The surface this minibinder covers on pyridoxamine 5'-phosphate oxidase from Hyphomicrobiales combines helices, strands and loops, with aromatic side chains set among charged ones. Target and binder are modeled together, so every structure and outcome here is a prediction rather than a measurement.

Target sequence: MDDFHTKRMILEFLRKHTLAVIATCHRNGTPEAATVDFSVRDNLEIVFSTFKDTRKFDNLAERPGVAFVIGWNDNITVQYEGEATRVPAADIEQYQEAYLNSVPADREFIERGAVMFKATPRWIRYSDFNKEPPELIKIQF

Starting binder: SKGDVPEEFLEVVREELRARGFIESVVEVLVGILVERVPSGASLEEVLRVAREIAEKYRRLLLMMD

Folding the sequences together gives this model.
């Protein structure tokens, strides 16, 4: 399966979800995890938001390394590693519109101060354990 | 005006929301929504009832705060 077909398949899986586990790095090396609402763009960027008084906001301000887990039902999961940065002011309207189409319940919080981030993938693994042997697909960016 | 809820009432609301587990940024969002919904001259009891309705409506944010 070529890179285009593989990325499209993973994109279609990710788009069936709106909730992820995010992991960020504290300055002291401690991994810290939480849940976030998210959307995914055609280029496999993940879009999410968080408030300024969260550990993930503080961690990402100094250390952009991020990991996600998406999907844990039906024996299919995606592991996603990359870097997250704040969406630049020039791009906010584009990212916000796309995000709220997928996660409209977050509108009040985006409008009232939640900060938008985008994650660029470095490594993705899609795992389907319904198959024998399991289907394991890996993308290195 | 919309901002005529006494500050002492809002501080009671903030304490209630903190006790439910909301972080300060979310507390301030929910207080902002409360101020827009509460009728002029509302008693503390009425303000707290509205605050509890808002807290329940937005309880999923407890999953995403920290």
């Amino acid at each position: 399966m070529d890179d285009f077909h593989t990325k499209r398949m993973i994109l279609e899986f990710l788009r069936k979800h709106t909730l992820a586990v995010i992991a960020t790095c504290h300055r002291n090396g401690t991994p810290e995890a939480a849940t976030v609402d998210f959307s995914v763009r055609d280029n496999l960027e993940i879009v999410f938001s968080t408030f300024k008084d969260t550990r993930k906001f503080d961690n990402l301000a100094e250390r952009p390394g991020v990991a996600f887990v998406i999907g844990w039902n039906d024996n299919i999961t995606v592991q996603y590693e990359g870097e997250a940065t704040r969406v630049p002011a020039a791009d906010i309207e584009q990212y916000q519109e796309a995000y709220l189409n997928s996660v409209p319940a977050d509108r009040e919080f985006i409008e009232r101060g939640a900060v938008m981030f985008k994650a660029t993938p470095r490594w993705i693994r899609y795992s389907d354990f319904n198959k024998e042997p399991p289907e394991l697909i890996k993308i290195q960016f | 005006s919309k901002g005529d809820v006494p500050e002492e009432f809002l501080e009671v609301v903030r304490e209630e929301l903190r006790a439910r587990g909301f972080i300060e940024s979310v507390v301030e969002v929910l207080v902002g929504i409360l101020v827009e919904r509460v009728p002029s001259g509302a008693s503390l009891e009425e303000v707290l009832r509205v605050a509890r309705e808002i807290a329940e409506k937005y309880r999923r944010l407890l999953l995403m705060m920290d």

The binder's second helix lies along target Phe51, Phe109 and Arg112, while its third helix and tail reach target Thr35, Asp37 and Arg55. Each mutant is built on the template, the best design so far, and compared with it. Residues belong to the binder unless marked as the target's.

The first mutant, Leu63 to Met with Asp66 to Lys, is predicted to be harmful. Position 63, in the third helix, keeps its backbone hydrogen bond to target Thr35. At the tail, Asp66 had a salt bridge and hydrogen bonds with target Arg55, whereas the positive lysine only grazes it. Ile33 also loses its packing on target Arg112.

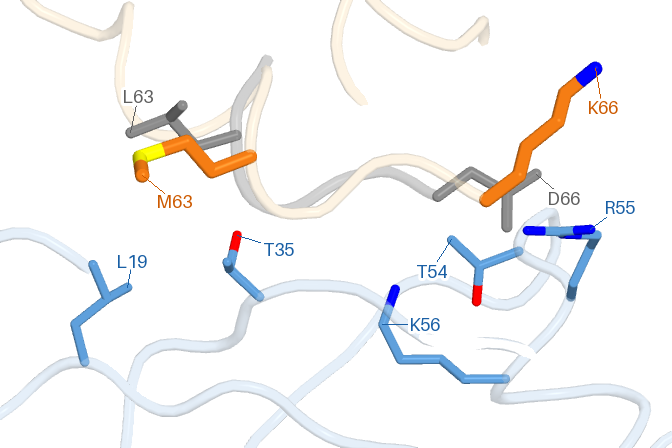
Leu63 to Met and Asp66 to Lys near target Thr35 and Arg55, with old side chains gray, new ones orange and target residues blue. Each close-up shows one of several predicted models, with close polar atoms joined by dashes; some don't hold up in repeat predictions, and the text doesn't count them.

Ser25 to Pro with Asp66 to Ser is predicted to be very harmful, and no reliable binding arrangement emerges. Ser25, early in the second helix, packs on target Phe51 and hydrogen-bonds to target Asp53. Proline has neither a hydroxyl nor a backbone NH to donate, which may matter, though the tail changes too.

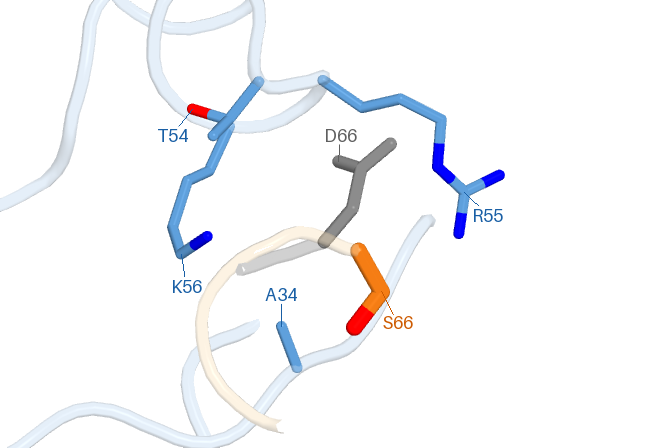
Asp66 to Ser beside target Thr54, Arg55 and Lys56.

Pairing Ile33 to Asp with Asp66 to Gly is also predicted to be very harmful. The binder cannot be placed with confidence. Aspartate might seem a natural partner for target Arg112, but it gives up the nonpolar surface that Ile33 packs there. Glycine meanwhile removes the side chain that paired with target Arg55.

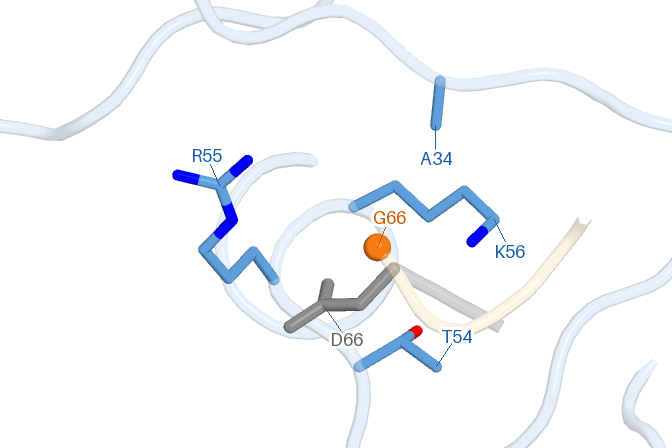
Asp66 to Gly near target Thr54 and Arg55.

Val26 to Leu plus Glu36 to Arg, both in the second helix, is predicted to be harmful. The docking becomes uncertain. Leucine could crowd target Phe51, where valine rested, and arginine puts a like charge where Glu36 formed a salt bridge with target Arg112.

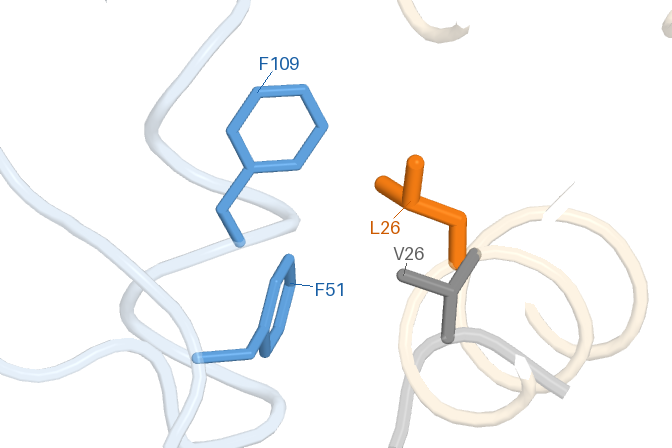
Val26 to Leu by target Phe51 and Phe109.

Gly32 to Ala with Glu36 to Ile comes out as harmful in the prediction, again without a dependable complex. Gly32 only brushed target Arg112, while Glu36 paired with its charge. Isoleucine cannot do that, a plausible but unisolated cause.

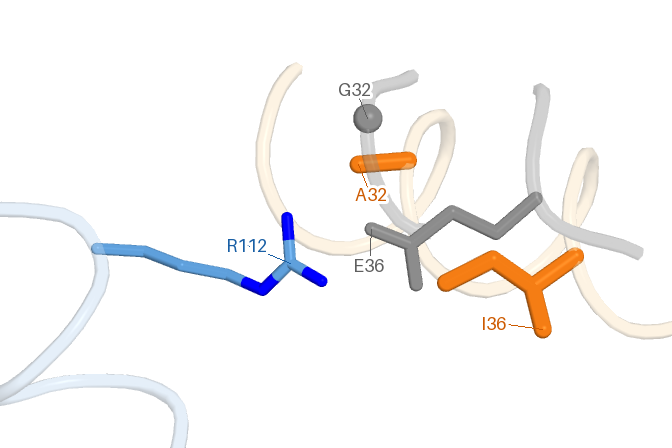
Gly32 to Ala and Glu36 to Ile around target Arg112.

Val29 to Ala together with Leu61 to Ala is predicted to be very helpful. These sit in the second and third helices, and both still pack on target Phe109. Position 29 keeps target Arg112 but leaves target Phe51. Tyr58 gains packing on target Glu108 and Leu63 on target Leu19, while Arg60 trades its salt bridge with target Asp106 for a hydrogen bond to target Thr18. Smaller side chains may let the helices settle better around the aromatic ring. Both alanines enter the template.

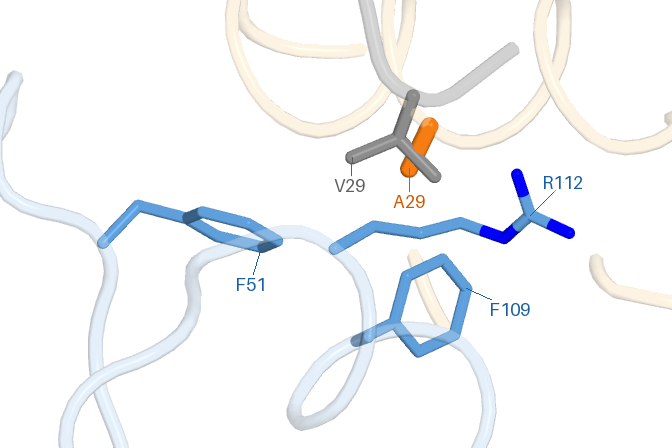
Val29 to Ala among target Phe51, Phe109 and Arg112.

Leu30 to Met with Arg60 to Met is predicted to be harmful. Leu30 packed on target Phe109, which its replacement scarcely reaches. Met60, uncharged, loses the salt bridge to target Asp37 and the hydrogen bond to target Thr18. The binder shifts, and Tyr58, Ala61 and Leu63 lose packing as well.

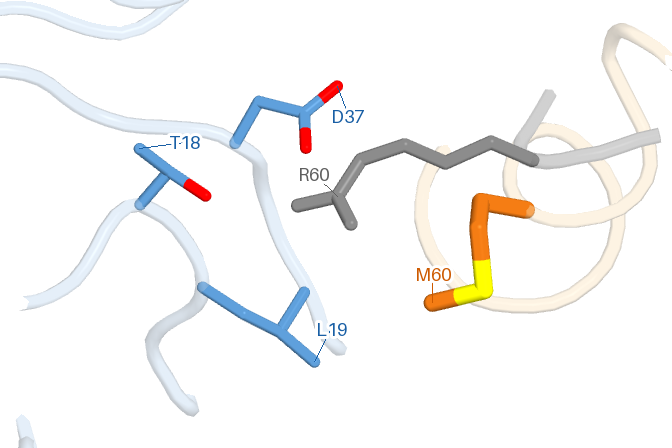
Arg60 to Met near target Thr18, Leu19 and Asp37.

Ile23 to Val and Leu63 to Arg are together predicted to be very harmful. The loop residue at 23 makes only glancing contact before and after. Arg63 gains a salt bridge to target Asp37, but loses the packing on target Leu19 and the backbone bond to target Thr35. Arg60 also lets go of target Thr18, so the new charge pair may disturb more than it adds.

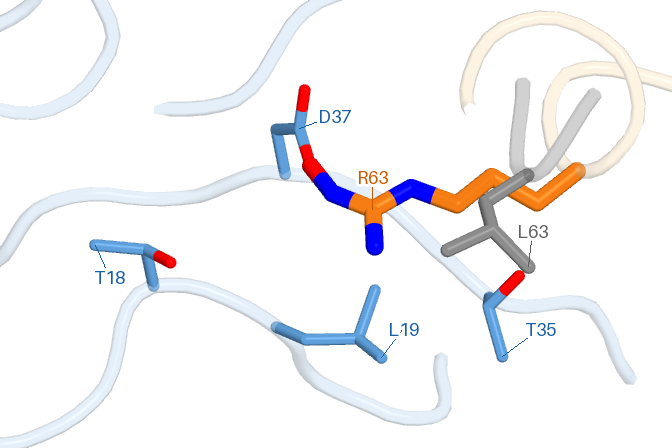
Leu63 to Arg near target Leu19, Thr35 and Asp37.

Glu24 to Asp with Gly32 to Ser is predicted to be harmless, with no real gain. Either acid at 24 hardly meets target Asp53. Ser32 adds a hydrogen bond to target Arg112, perhaps worth little where water competes for it. The template stays as it is.

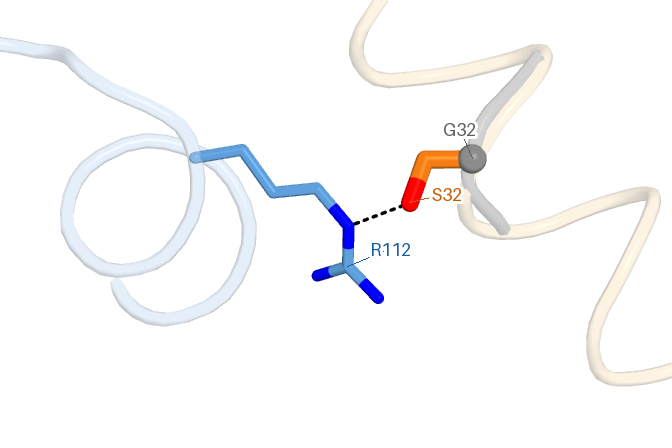
Gly32 to Ser next to target Arg112.

For Ser25 to Arg with Asp66 to Glu, the predicted effect is very harmful, and no trustworthy complex forms. The tail keeps its charge but lengthens. Arginine could in principle pair with target Asp53, yet may be too bulky for the spot serine fills beside target Phe51.

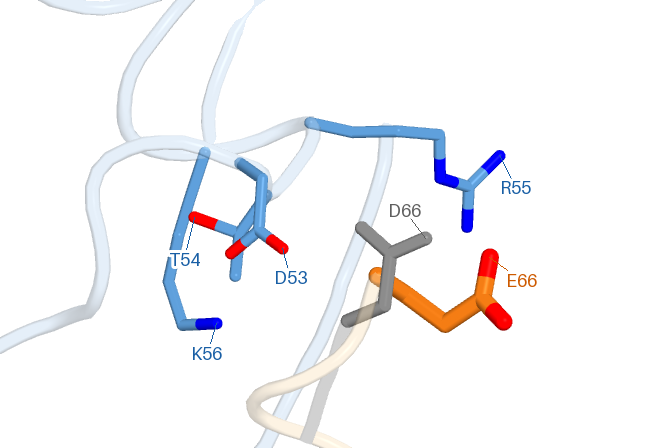
Asp66 to Glu near target Asp53, Thr54 and Arg55.

Ile33 to Lys, also with Asp66 to Glu, is predicted to be very harmful and leaves the binder's position unresolved. In this template Ile33 packs on target Glu108 and Arg112, so lysine brings a positive charge close to the arginine. Since Glu66 is never tried alone, its share is unknown.

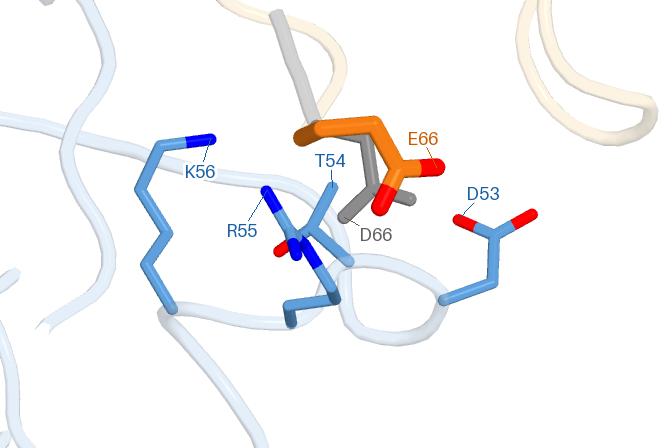
Asp66 to Glu alongside target Arg55 and Lys56.

Arg60 to His plus Met64 to Ser is predicted to be harmless, about level with the template. His60 leaves target Thr18 and Asp37, instead packing on target Ala105 and hydrogen-bonding to target Asp106. Position 64, late in the third helix, moves from target Phe51 and Phe109 to target Val36. Gains and losses may cancel, and neither mutation is kept.

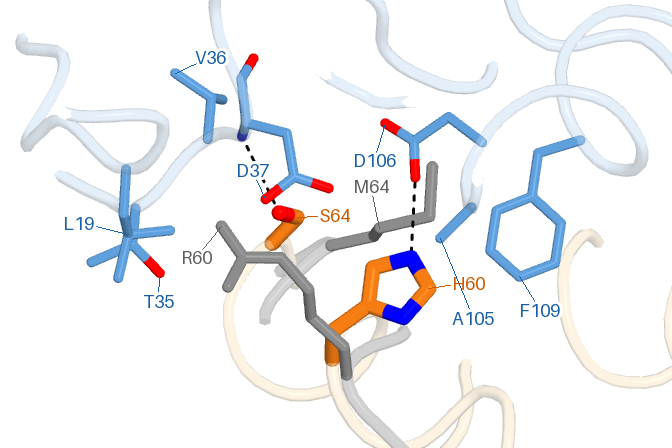
Arg60 to His and Met64 to Ser among target Val36, Asp37, Ala105 and Asp106.

Glu36 to Val with Arg60 to Lys is predicted to be very harmful, yielding no convincing placement. Valine cannot form the salt bridge to target Arg112. Lysine stays positive, but may not span target Thr18 and Asp37 as arginine's broad tip does.

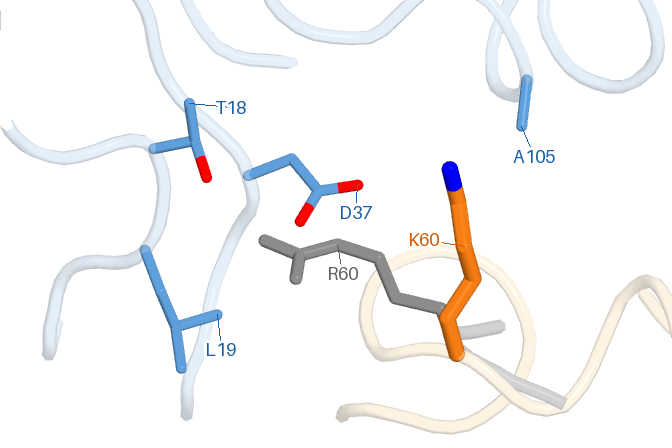
Arg60 to Lys, laid onto the template's pose, near target Thr18 and Asp37.

Combining Ala29 to Ser with Leu63 to Arg is predicted to be very harmful. The model finds no settled fit. Serine puts a hydroxyl where alanine packed on target Phe109 and Arg112, and arginine again replaces the leucine lying on target Leu19. Both changes add polarity at packing sites, a possible cause.

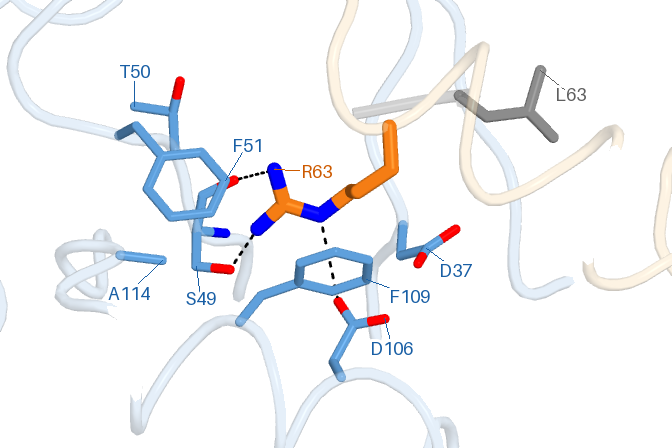
Leu63 to Arg with target Asp37, Phe51 and Asp106.

Met64 to Ser with Asp66 to Gln is predicted to be very helpful. Ser64 leaves the target's phenylalanines, packs on target Val36 and Asp37, and hydrogen-bonds to the latter's backbone, as a small polar residue can against a strand. Gln66 gives up target Arg55, so that salt bridge appears dispensable. Met65 leaves target Thr35 and Lys56 and now lies against target Phe51 and Phe109. Binder Arg37 gains a salt bridge to target Glu108, although Glu36 also comes near that acid. Ser64 brought no net gain alongside His60, so the credit stays with the pair, and both join the template.

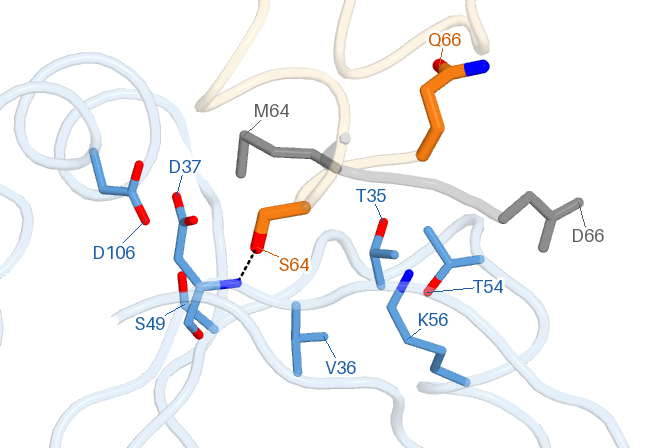
Met64 to Ser and Asp66 to Gln near target Val36, Asp37, Thr54 and Lys56.

Gly32 to Ser with Tyr58 to Gln is predicted to be very harmful, with the docking left in doubt. Ser32 was tolerated on the earlier template, which casts suspicion on position 58. There, in the third helix, tyrosine covers target Ala105, Glu108 and Phe109 with a ring that glutamine lacks.

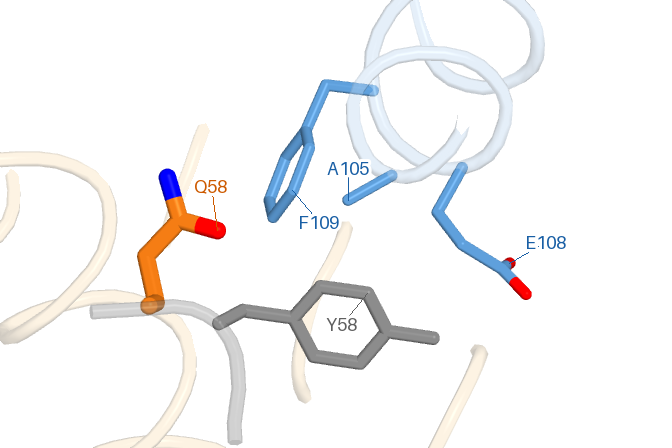
Tyr58 to Gln, laid onto the template's pose, by target Ala105, Glu108 and Phe109.

Leu63 to Tyr plus Ser64 to Met is predicted to be very harmful. Tyr63 loses the backbone bond to target Thr35. Met64 packs more widely, reaching target Leu19 and Thr35, but lacks serine's hydrogen bond to target Asp37, and Arg60 comes off target Leu19. The added bulk probably spoils the fit along these strands.

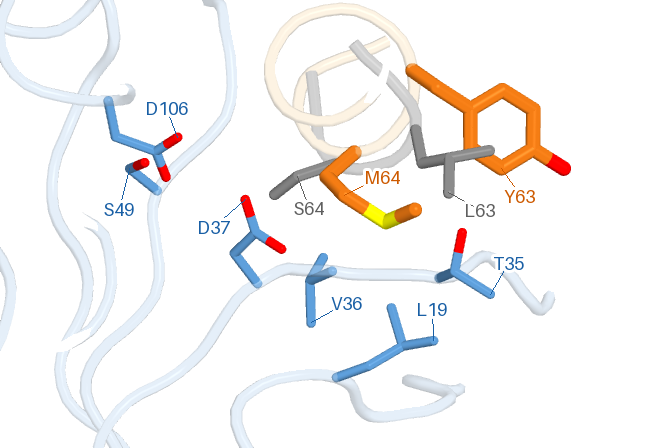
Leu63 to Tyr and Ser64 to Met near target Leu19, Thr35, Val36 and Asp37.

Tyr58 to Ile with Ser64 to Arg is predicted to be very harmful, and no credible complex results. Isoleucine is nonpolar but lacks the flat face tyrosine offered target Phe109. Arginine may be too large for serine's place, despite the nearby charge of target Asp37.

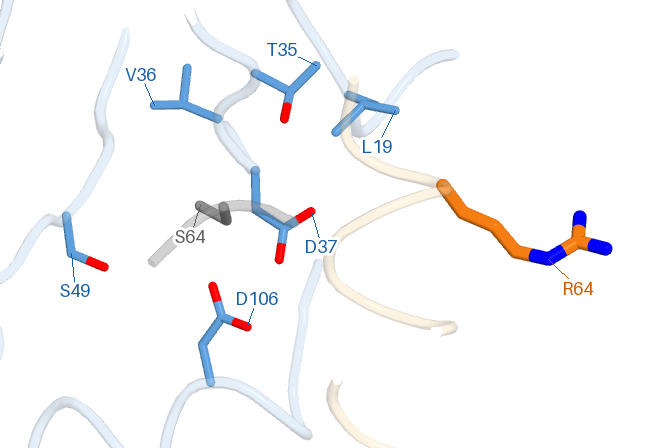
Ser64 to Arg, laid onto the template's pose, near target Val36 and Asp37.

The best design overall carries Val29 to Ala, Leu61 to Ala, Met64 to Ser and Asp66 to Gln. It is predicted to bind far better than the start, with a confidently modeled interface.

Final binder: SKGDVPEEFLEVVREELRARGFIESVVEALVGILVERVPSGASLEEVLRVAREIAEKYRRALLSMQ

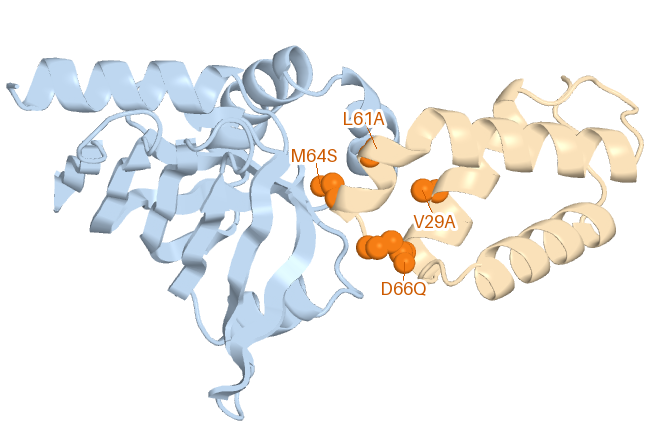
The final complex, with the target pale blue, the binder pale orange and the changed side chains as orange spheres.

Since all mutations came in pairs, preferences at single positions are inferences. The predictions favor a nonpolar cover over target Phe51 and Phe109: alanines at 29 and 61, an aromatic ring at 58, and Val26, Leu30, Leu62 and Met65 around them. Along the target's strands, they favor Arg60 reaching target Thr18 and Asp37, a leucine at 63 whose backbone bonds to target Thr35, and a small hydrogen-bonding residue at 64, together with a neutral glutamine at 66. At the edges, they favor Ser25 against target Asp53, a nonpolar residue at 33, an acid at 36 for target Arg112, and binder Arg37 facing target Glu108.

The changes to avoid, on these predictions, are charge at 33, proline or arginine at 25, arginine or tyrosine at 63, and loss of the ring at 58 or the acid at 36. An extra salt bridge or hydrogen bond does not by itself improve predicted binding here, and a smaller side chain can serve better than a larger one.